The starting design is a 93-residue helical minibinder, and it has no well-defined predicted position on its target, a spore coat protein from Bacillota.

Starting design: DKIEDVKNPFDLLRFIANSSPEEILKNLEKIYKFVKKYEDEKNDDELVILKVAALVINEIFENKPGVTKKQKKILKKLKKLAKKFKKKIKKLL

Target: MMQLTEMELMHLGEQLRAEALAIAKYATCAQQSTDPKLQQMYSRIADRHRSHYETLLRNVQNLAPQRQF

A model of the two together, with the target as the first chain:
Amino acid sequence: MMQLTEMELMHLGEQLRAEALAIAKYATCAQQSTDPKLQQMYSRIADRHRSHYETLLRNVQNLAPQRQF
Amino acid sequence: DKIEDVKNPFDLLRFIANSSPEEILKNLEKIYKFVKKYEDEKNDDELVILKVAALVINEIFENKPGVTKKQKKILKKLKKLAKKFKKKIKKLL
């Protein structure tokens, strides 16, 4: 059974934080843009970050059994 | 989508990623109460996830207009919990 080291867990946590902030950023950009093509582009970028975010979160959930001590 | 469907810290991060900033602010007190339940948590995976959630929420609303005094107090409490979780994680190292 695969285990996450504490360093790997901290790194995945920082990646999750970065992705969540990117989602918020590009969703806001889409909301503020008046050009429909730019709105669509920003929404697609936000959706790509949501996909990466869900993958990372699933990895933490699936690889988060008890660490060996 | 709905804060009532959040059952664990991983659900909370999904809620934050899938909710507008306005929905997060609307539910800020419920989010705080949820995170507060984990104040004495020992599982470092969940502590890392809760720290991320609290920090992301604070960063989204940093220097944002339209945040009430009550909401600012709750954001400050969430930041304190994130610092507490960070210290617990370092002890486990």

All structures and binding changes described here are computed predictions, not laboratory observations. Every swap is in the binder, and each variant is built on the running best and compared with it.

Does V56I, in helix 3, make the binder bind the target better?

Result: No, it is predicted to bind worse. Isoleucine keeps valine's branching and adds a carbon. Neither design can be placed reliably on the target, so contacts cannot explain the loss. The start remains the running best.

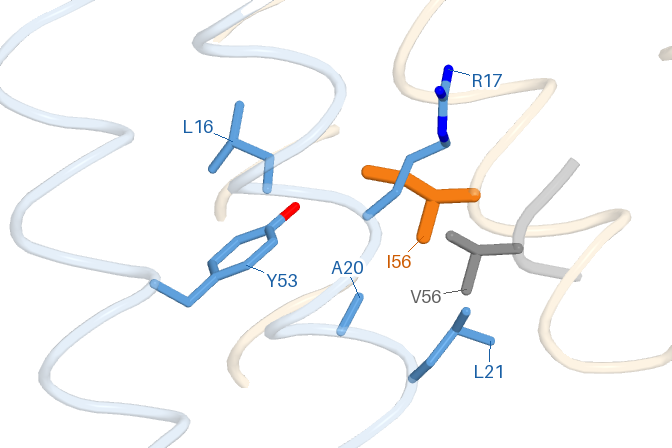
V56I with target L16, R17, A20, L21 and Y53, showing the old side chain in gray, the new one in orange and target residues in blue. Throughout, dashed lines are the polar contacts of just the one model drawn; the discussion ignores those that don't recur across predictions.

Is binding gained or reduced with V52I, a turn earlier in helix 3?

Result: Reduced, in the prediction. The same small enlargement again leaves the binder's placement uncertain, so there is no contact to blame. V52 stays.

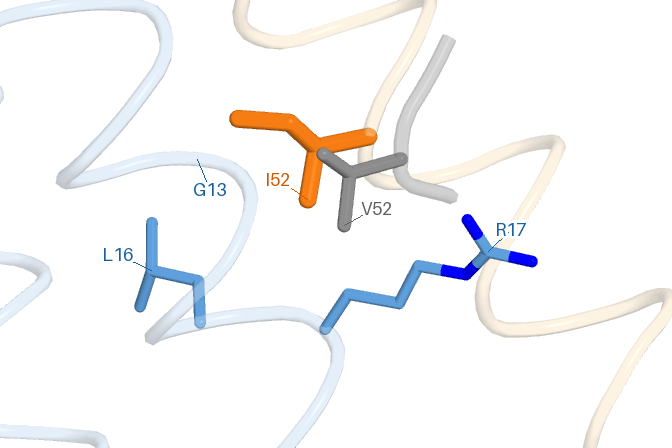
V52I beside target G13, L16 and R17.

With L25F+L93A, would the binder hold the target more firmly?

Result: No, it is expected to hold less firmly. Helix 2 gains an aromatic ring at 25, while the leucine in the terminal loop shrinks to alanine. The complex is still ill-defined, and the loss cannot be assigned to either swap. Both are dropped.

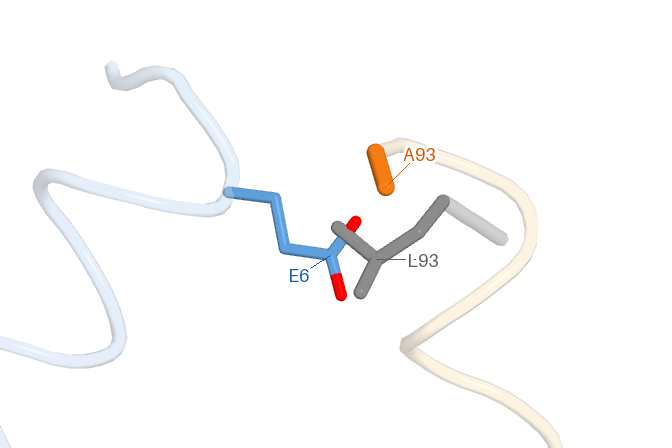
L93A with target E6.

Would V48T+V52N be a step backward for this binder?

Result: Yes, predicted binding worsens. Two valines on successive turns of helix 3 become polar. Polar groups are costly to bury without hydrogen-bond partners, but with no dependable placement that is only a possible cause. The valines stay.

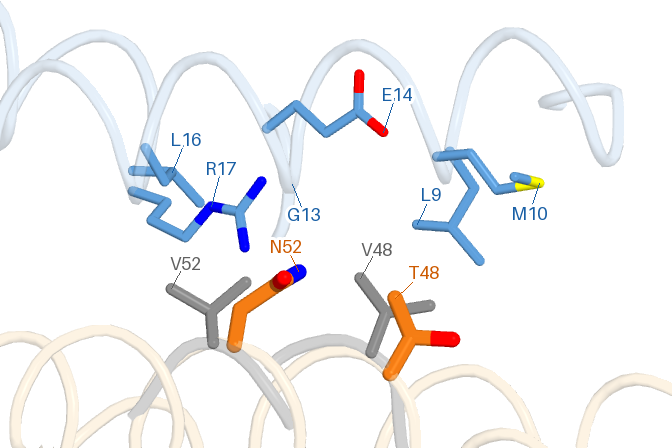
V48T+V52N with target L9, M10, G13, E14, L16 and R17.

Does A17W+L92R improve the binder's affinity for the target?

Result: No, computed affinity drops. A bulky tryptophan replaces alanine in helix 1, and a charged arginine replaces leucine in helix 4. How this variant meets the target is unresolved, as is the cause of the drop. Neither swap is kept.

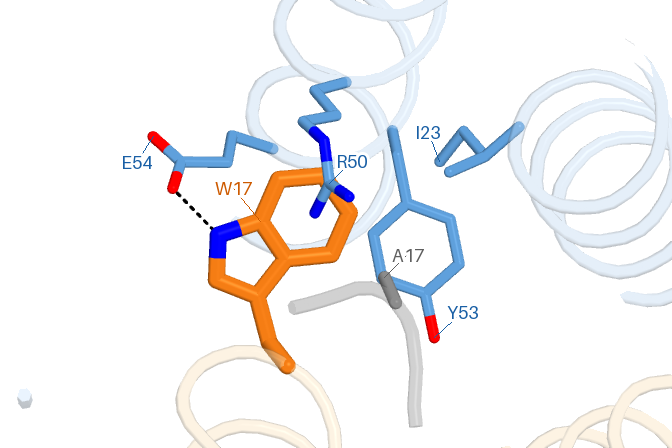
A17W with target I23, R50, Y53 and E54.

What is the call on A17P+L55H: keep, cut or indifferent?

Result: Indifferent; predicted binding is about flat. Proline removes a backbone hydrogen-bond donor in helix 1, and histidine makes position 55 in helix 3 more polar. A tie between two uncertainly placed designs says little about either site, and the start is retained.

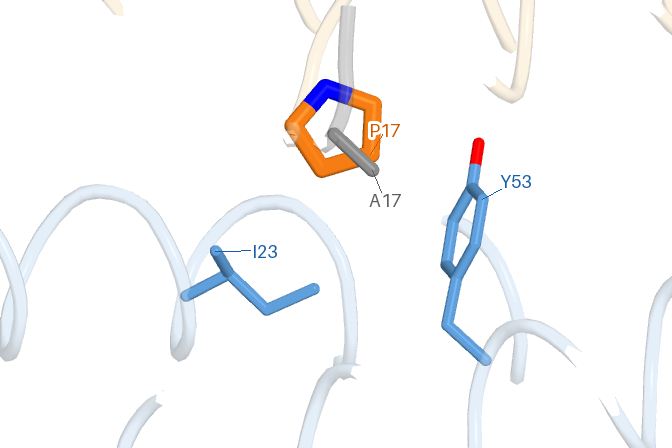
A17P with target I23 and Y53.

Does E41S+V52I make the binder bind better?

Result: No, it is modelled to bind worse. A loop glutamate becomes a small, neutral serine, alongside the isoleucine already tried in helix 3. No trustworthy interface emerges. V52I also lost alone, so E41S evidently fails to rescue it, and the pair is dropped.

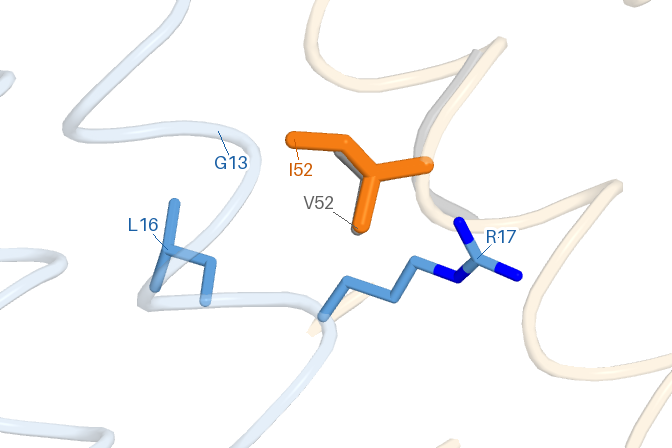
V52I with target G13, L16 and R17.

Is binding gained or reduced with V52L?

Result: Predicted binding is reduced. Leucine reaches farther from helix 3 than valine and branches farther from the backbone. Since isoleucine also lost, extra bulk may be unwelcome here, though the placement is too uncertain to show why. The start is still the running best.

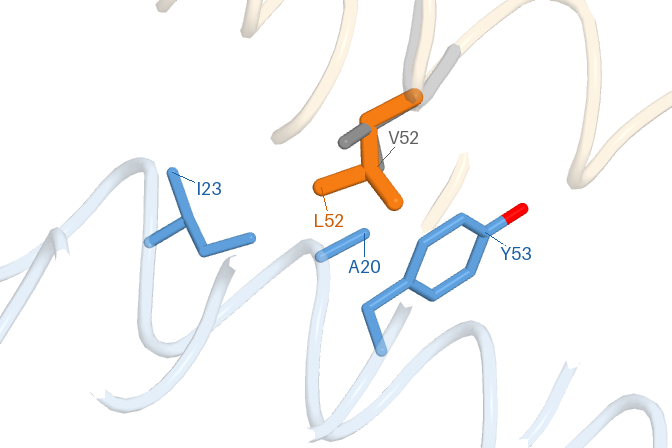
V52L with target A20, I23 and Y53, the old binder laid onto the new pose.

With D45V in helix 3, would the binder hold the target more firmly?

Result: Yes, more firmly in the prediction. The D45 design had no settled position, whereas this variant does, with V45 resting against target L9 and A64. Aspartate pays heavily for shedding water beside such nonpolar residues, so valine probably lets this part of the helix lie against them. D45V becomes the running best.

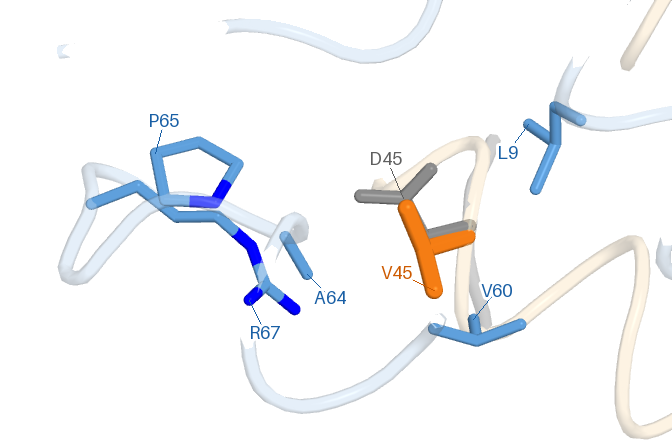
D45V with target L9, V60, A64, P65 and R67.

Would F10W+K51Y be a step backward?

Result: No, the prediction is more like standing still. In helix 1, W10 lies against target L57, V60 and Q61 just as F10 does, so the larger ring finds no new partner. In helix 3, K51 grazes target M10, while Y51 makes no lasting contact. Binder I89 picks up M10, which may offset that loss. The running best is unchanged.

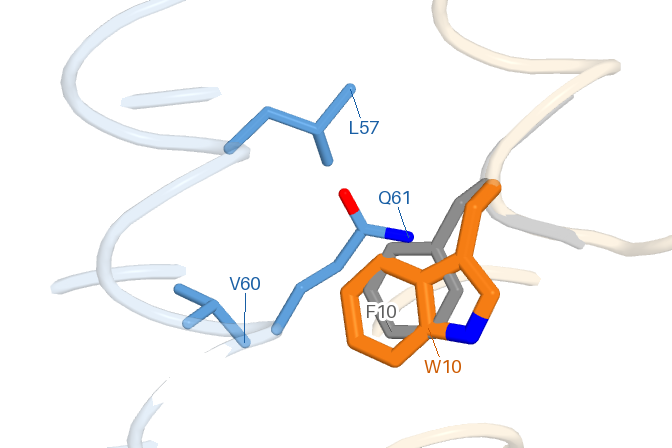
F10W with target L57, V60 and Q61.

Does L13M+I60L improve affinity for the target?

Result: Yes, predicted affinity improves greatly. In helix 1, M13 keeps leucine's contacts with target Y53 and L57, including a backbone hydrogen bond to Y53. In helix 3, I60 sat against target A24, while L60 only brushes L21 and A24. Elsewhere, binder F10 reaches target A64 and binder I49 reaches target V60, while binder L55 eases away from target R17.

The local contacts do not explain so large a gain. The reshaped side chains may let the helices settle differently, but neither swap can be credited alone. Both join the running best.

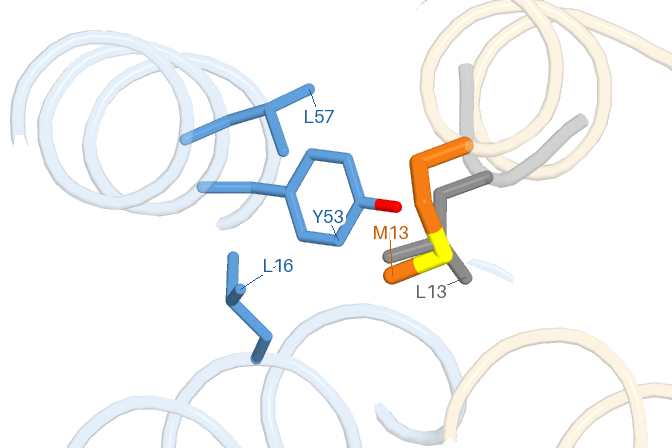
L13M with target L16, Y53 and L57.

What is the call on D44L+L55Q, both in helix 3: keep, cut or indifferent?

Result: Keep; computed binding improves by a wide margin. D44 touched target L9, and L44 lies against both L9 and E6. Q55 rests against target R17, which L55 only skimmed. Binder M13 also gains target L16, binder I89 gains target M10, and binder E46 forms a salt bridge with target R67, although binder F10 loses target A64.

Leucine plausibly covers L9 better while removing a negative charge near the acidic E6, and polar glutamine may be a better neighbour for arginine. Their separate shares are unknown, and both are carried forward.

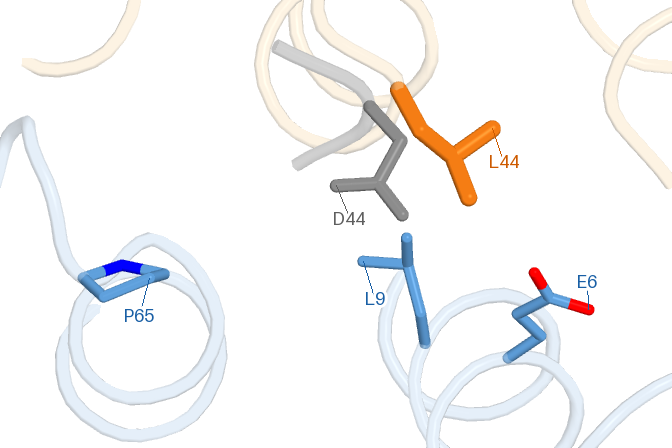
D44L with target E6, L9 and P65.

Does M13F+K64Y make the binder bind better?

Result: No, it is predicted to bind far worse. F13 still touches target L16 and Y53 and adds A20, but it loses L57 and the backbone hydrogen bond to Y53. Also gone are the salt bridge from binder R14 to target E54 and the backbone hydrogen bond from binder A17 to target R50.

Binder position 64, in a loop, has no persistent target contact as lysine or tyrosine. That points to the rigid ring at 13 displacing helix 1, though this variant does not isolate it. Both swaps are dropped.

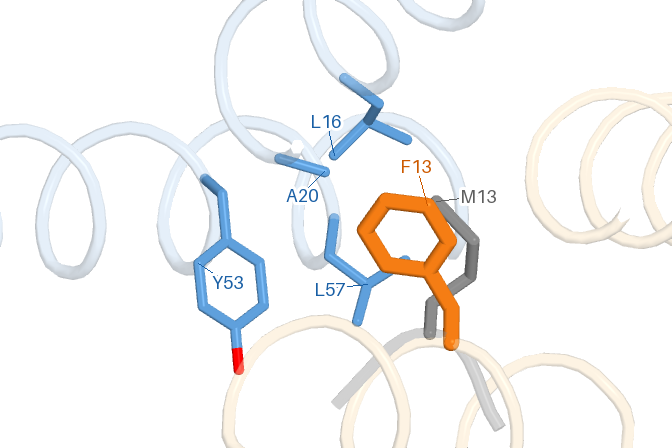
M13F with target L16, A20, Y53 and L57.

Is binding gained or reduced with V52A?

Result: Sharply reduced, by the prediction. V52 nestles against target G13, L16 and R17, whereas A52 makes only glancing contact with G13 and R17. Helix 1 suffers too: binder M13 loses target L57, and binder A17 loses its backbone hydrogen bond to target R50.

Glycine has no side chain, so G13 probably leaves a shallow hollow that valine fills and alanine cannot. A close fit would also be consistent with the earlier losses for the larger isoleucine and leucine and for the pair containing polar asparagine. V52 stays.

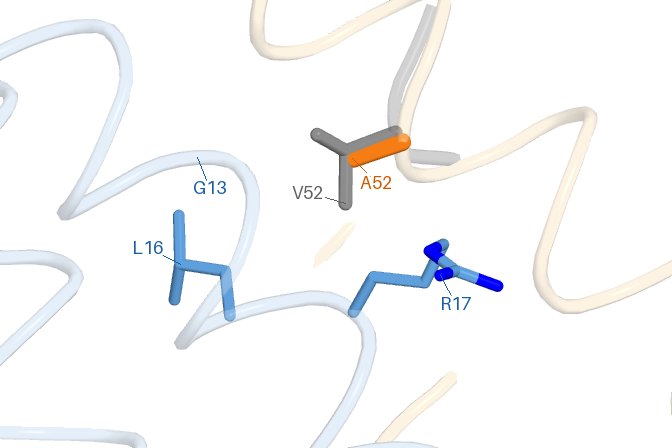
V52A with target G13, L16 and R17.

With M13A, would the binder hold the target more firmly?

Result: No, it is expected to hold about as firmly as before. A13 keeps the backbone hydrogen bond to target Y53 and the contact with L57, but gives up methionine's packing against L16 and Y53. The salt bridge from binder E46 to target R67 also disappears. Set beside the phenylalanine variant, this suggests that keeping helix 1 seated matters more than filling space at 13. The running best keeps M13.

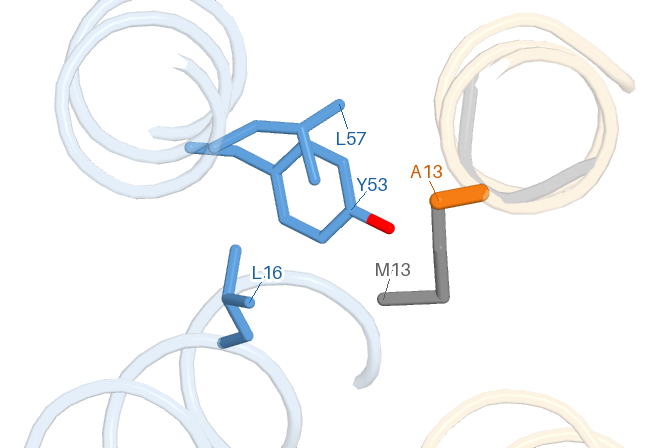
M13A with target L16, Y53 and L57.

Would P21D, in helix 2, be a step backward?

Result: No, modelled binding more or less stands still. Proline and aspartate both just graze target A24 and T28. The position probably lies at the rim of the interface, where a charge can stay in water. The swap is not adopted.

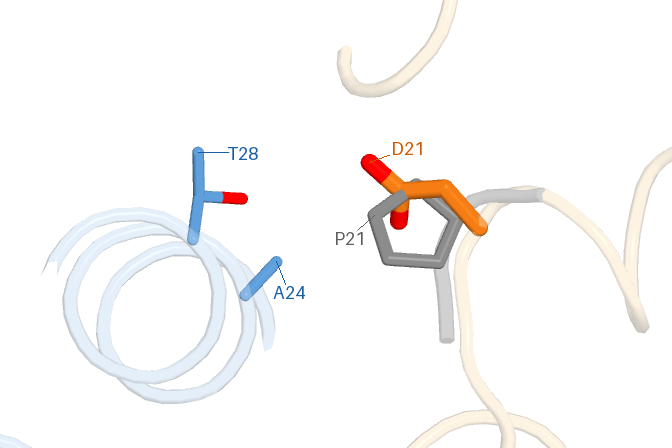
P21D with target A24 and T28.

The best design overall is the start with L13M+D44L+D45V+L55Q+I60L. It is predicted to bind far better than the start, through a confidently modelled interface.

Final design: DKIEDVKNPFDLMRFIANSSPEEILKNLEKIYKFVKKYEDEKNLVELVILKVAAQVINELFENKPGVTKKQKKILKKLKKLAKKFKKKIKKLL

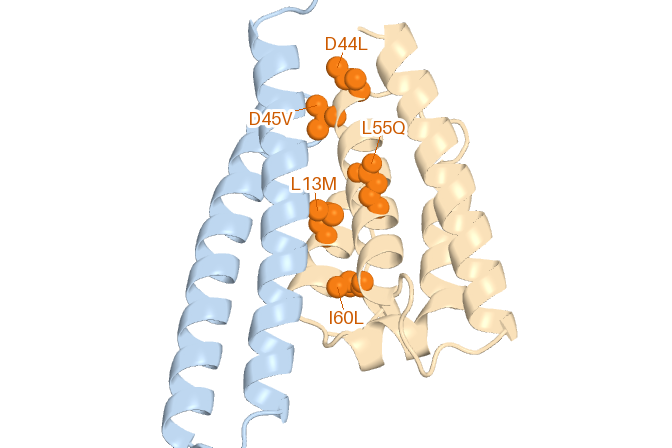
The final complex, with the target in pale blue, the binder in pale orange and the side chains that differ from the start as orange spheres.

Against this target, the predictions favor a binder that presents a nonpolar stripe along helix 3. Binder L44, V45 and V48 gather around target L9, with V45 also reaching L63 and A64. Farther along, binder I49 meets target V60, V52 sits over target G13, V56 meets target R17 and A20, and L60 meets target L21. Valine is preferred to every alternative tried at 52, and to isoleucine at 56. Near the binder's end, I89 and L93 cover target M10.

Beside that stripe, the favored design uses polar side chains to meet the target's charges. Binder Q55 lies against target R17, and binder E46, K51 and E59 form salt bridges with target R67, E14 and R17, respectively. Helix 1 supplies an aromatic F10 against target L57, V60 and Q61, a positive R14 paired with target E54, and backbone hydrogen bonds from positions 13 and 17 to target Y53 and R50. Either methionine or alanine serves at 13.

The predictions argue against aspartate beside target L9, most clearly at binder position 45, and against shrinking or enlarging V52. Less certainly, because those swaps came in pairs, they also disfavor polar residues at 48 and 52 and bulky rings at 13 and 17.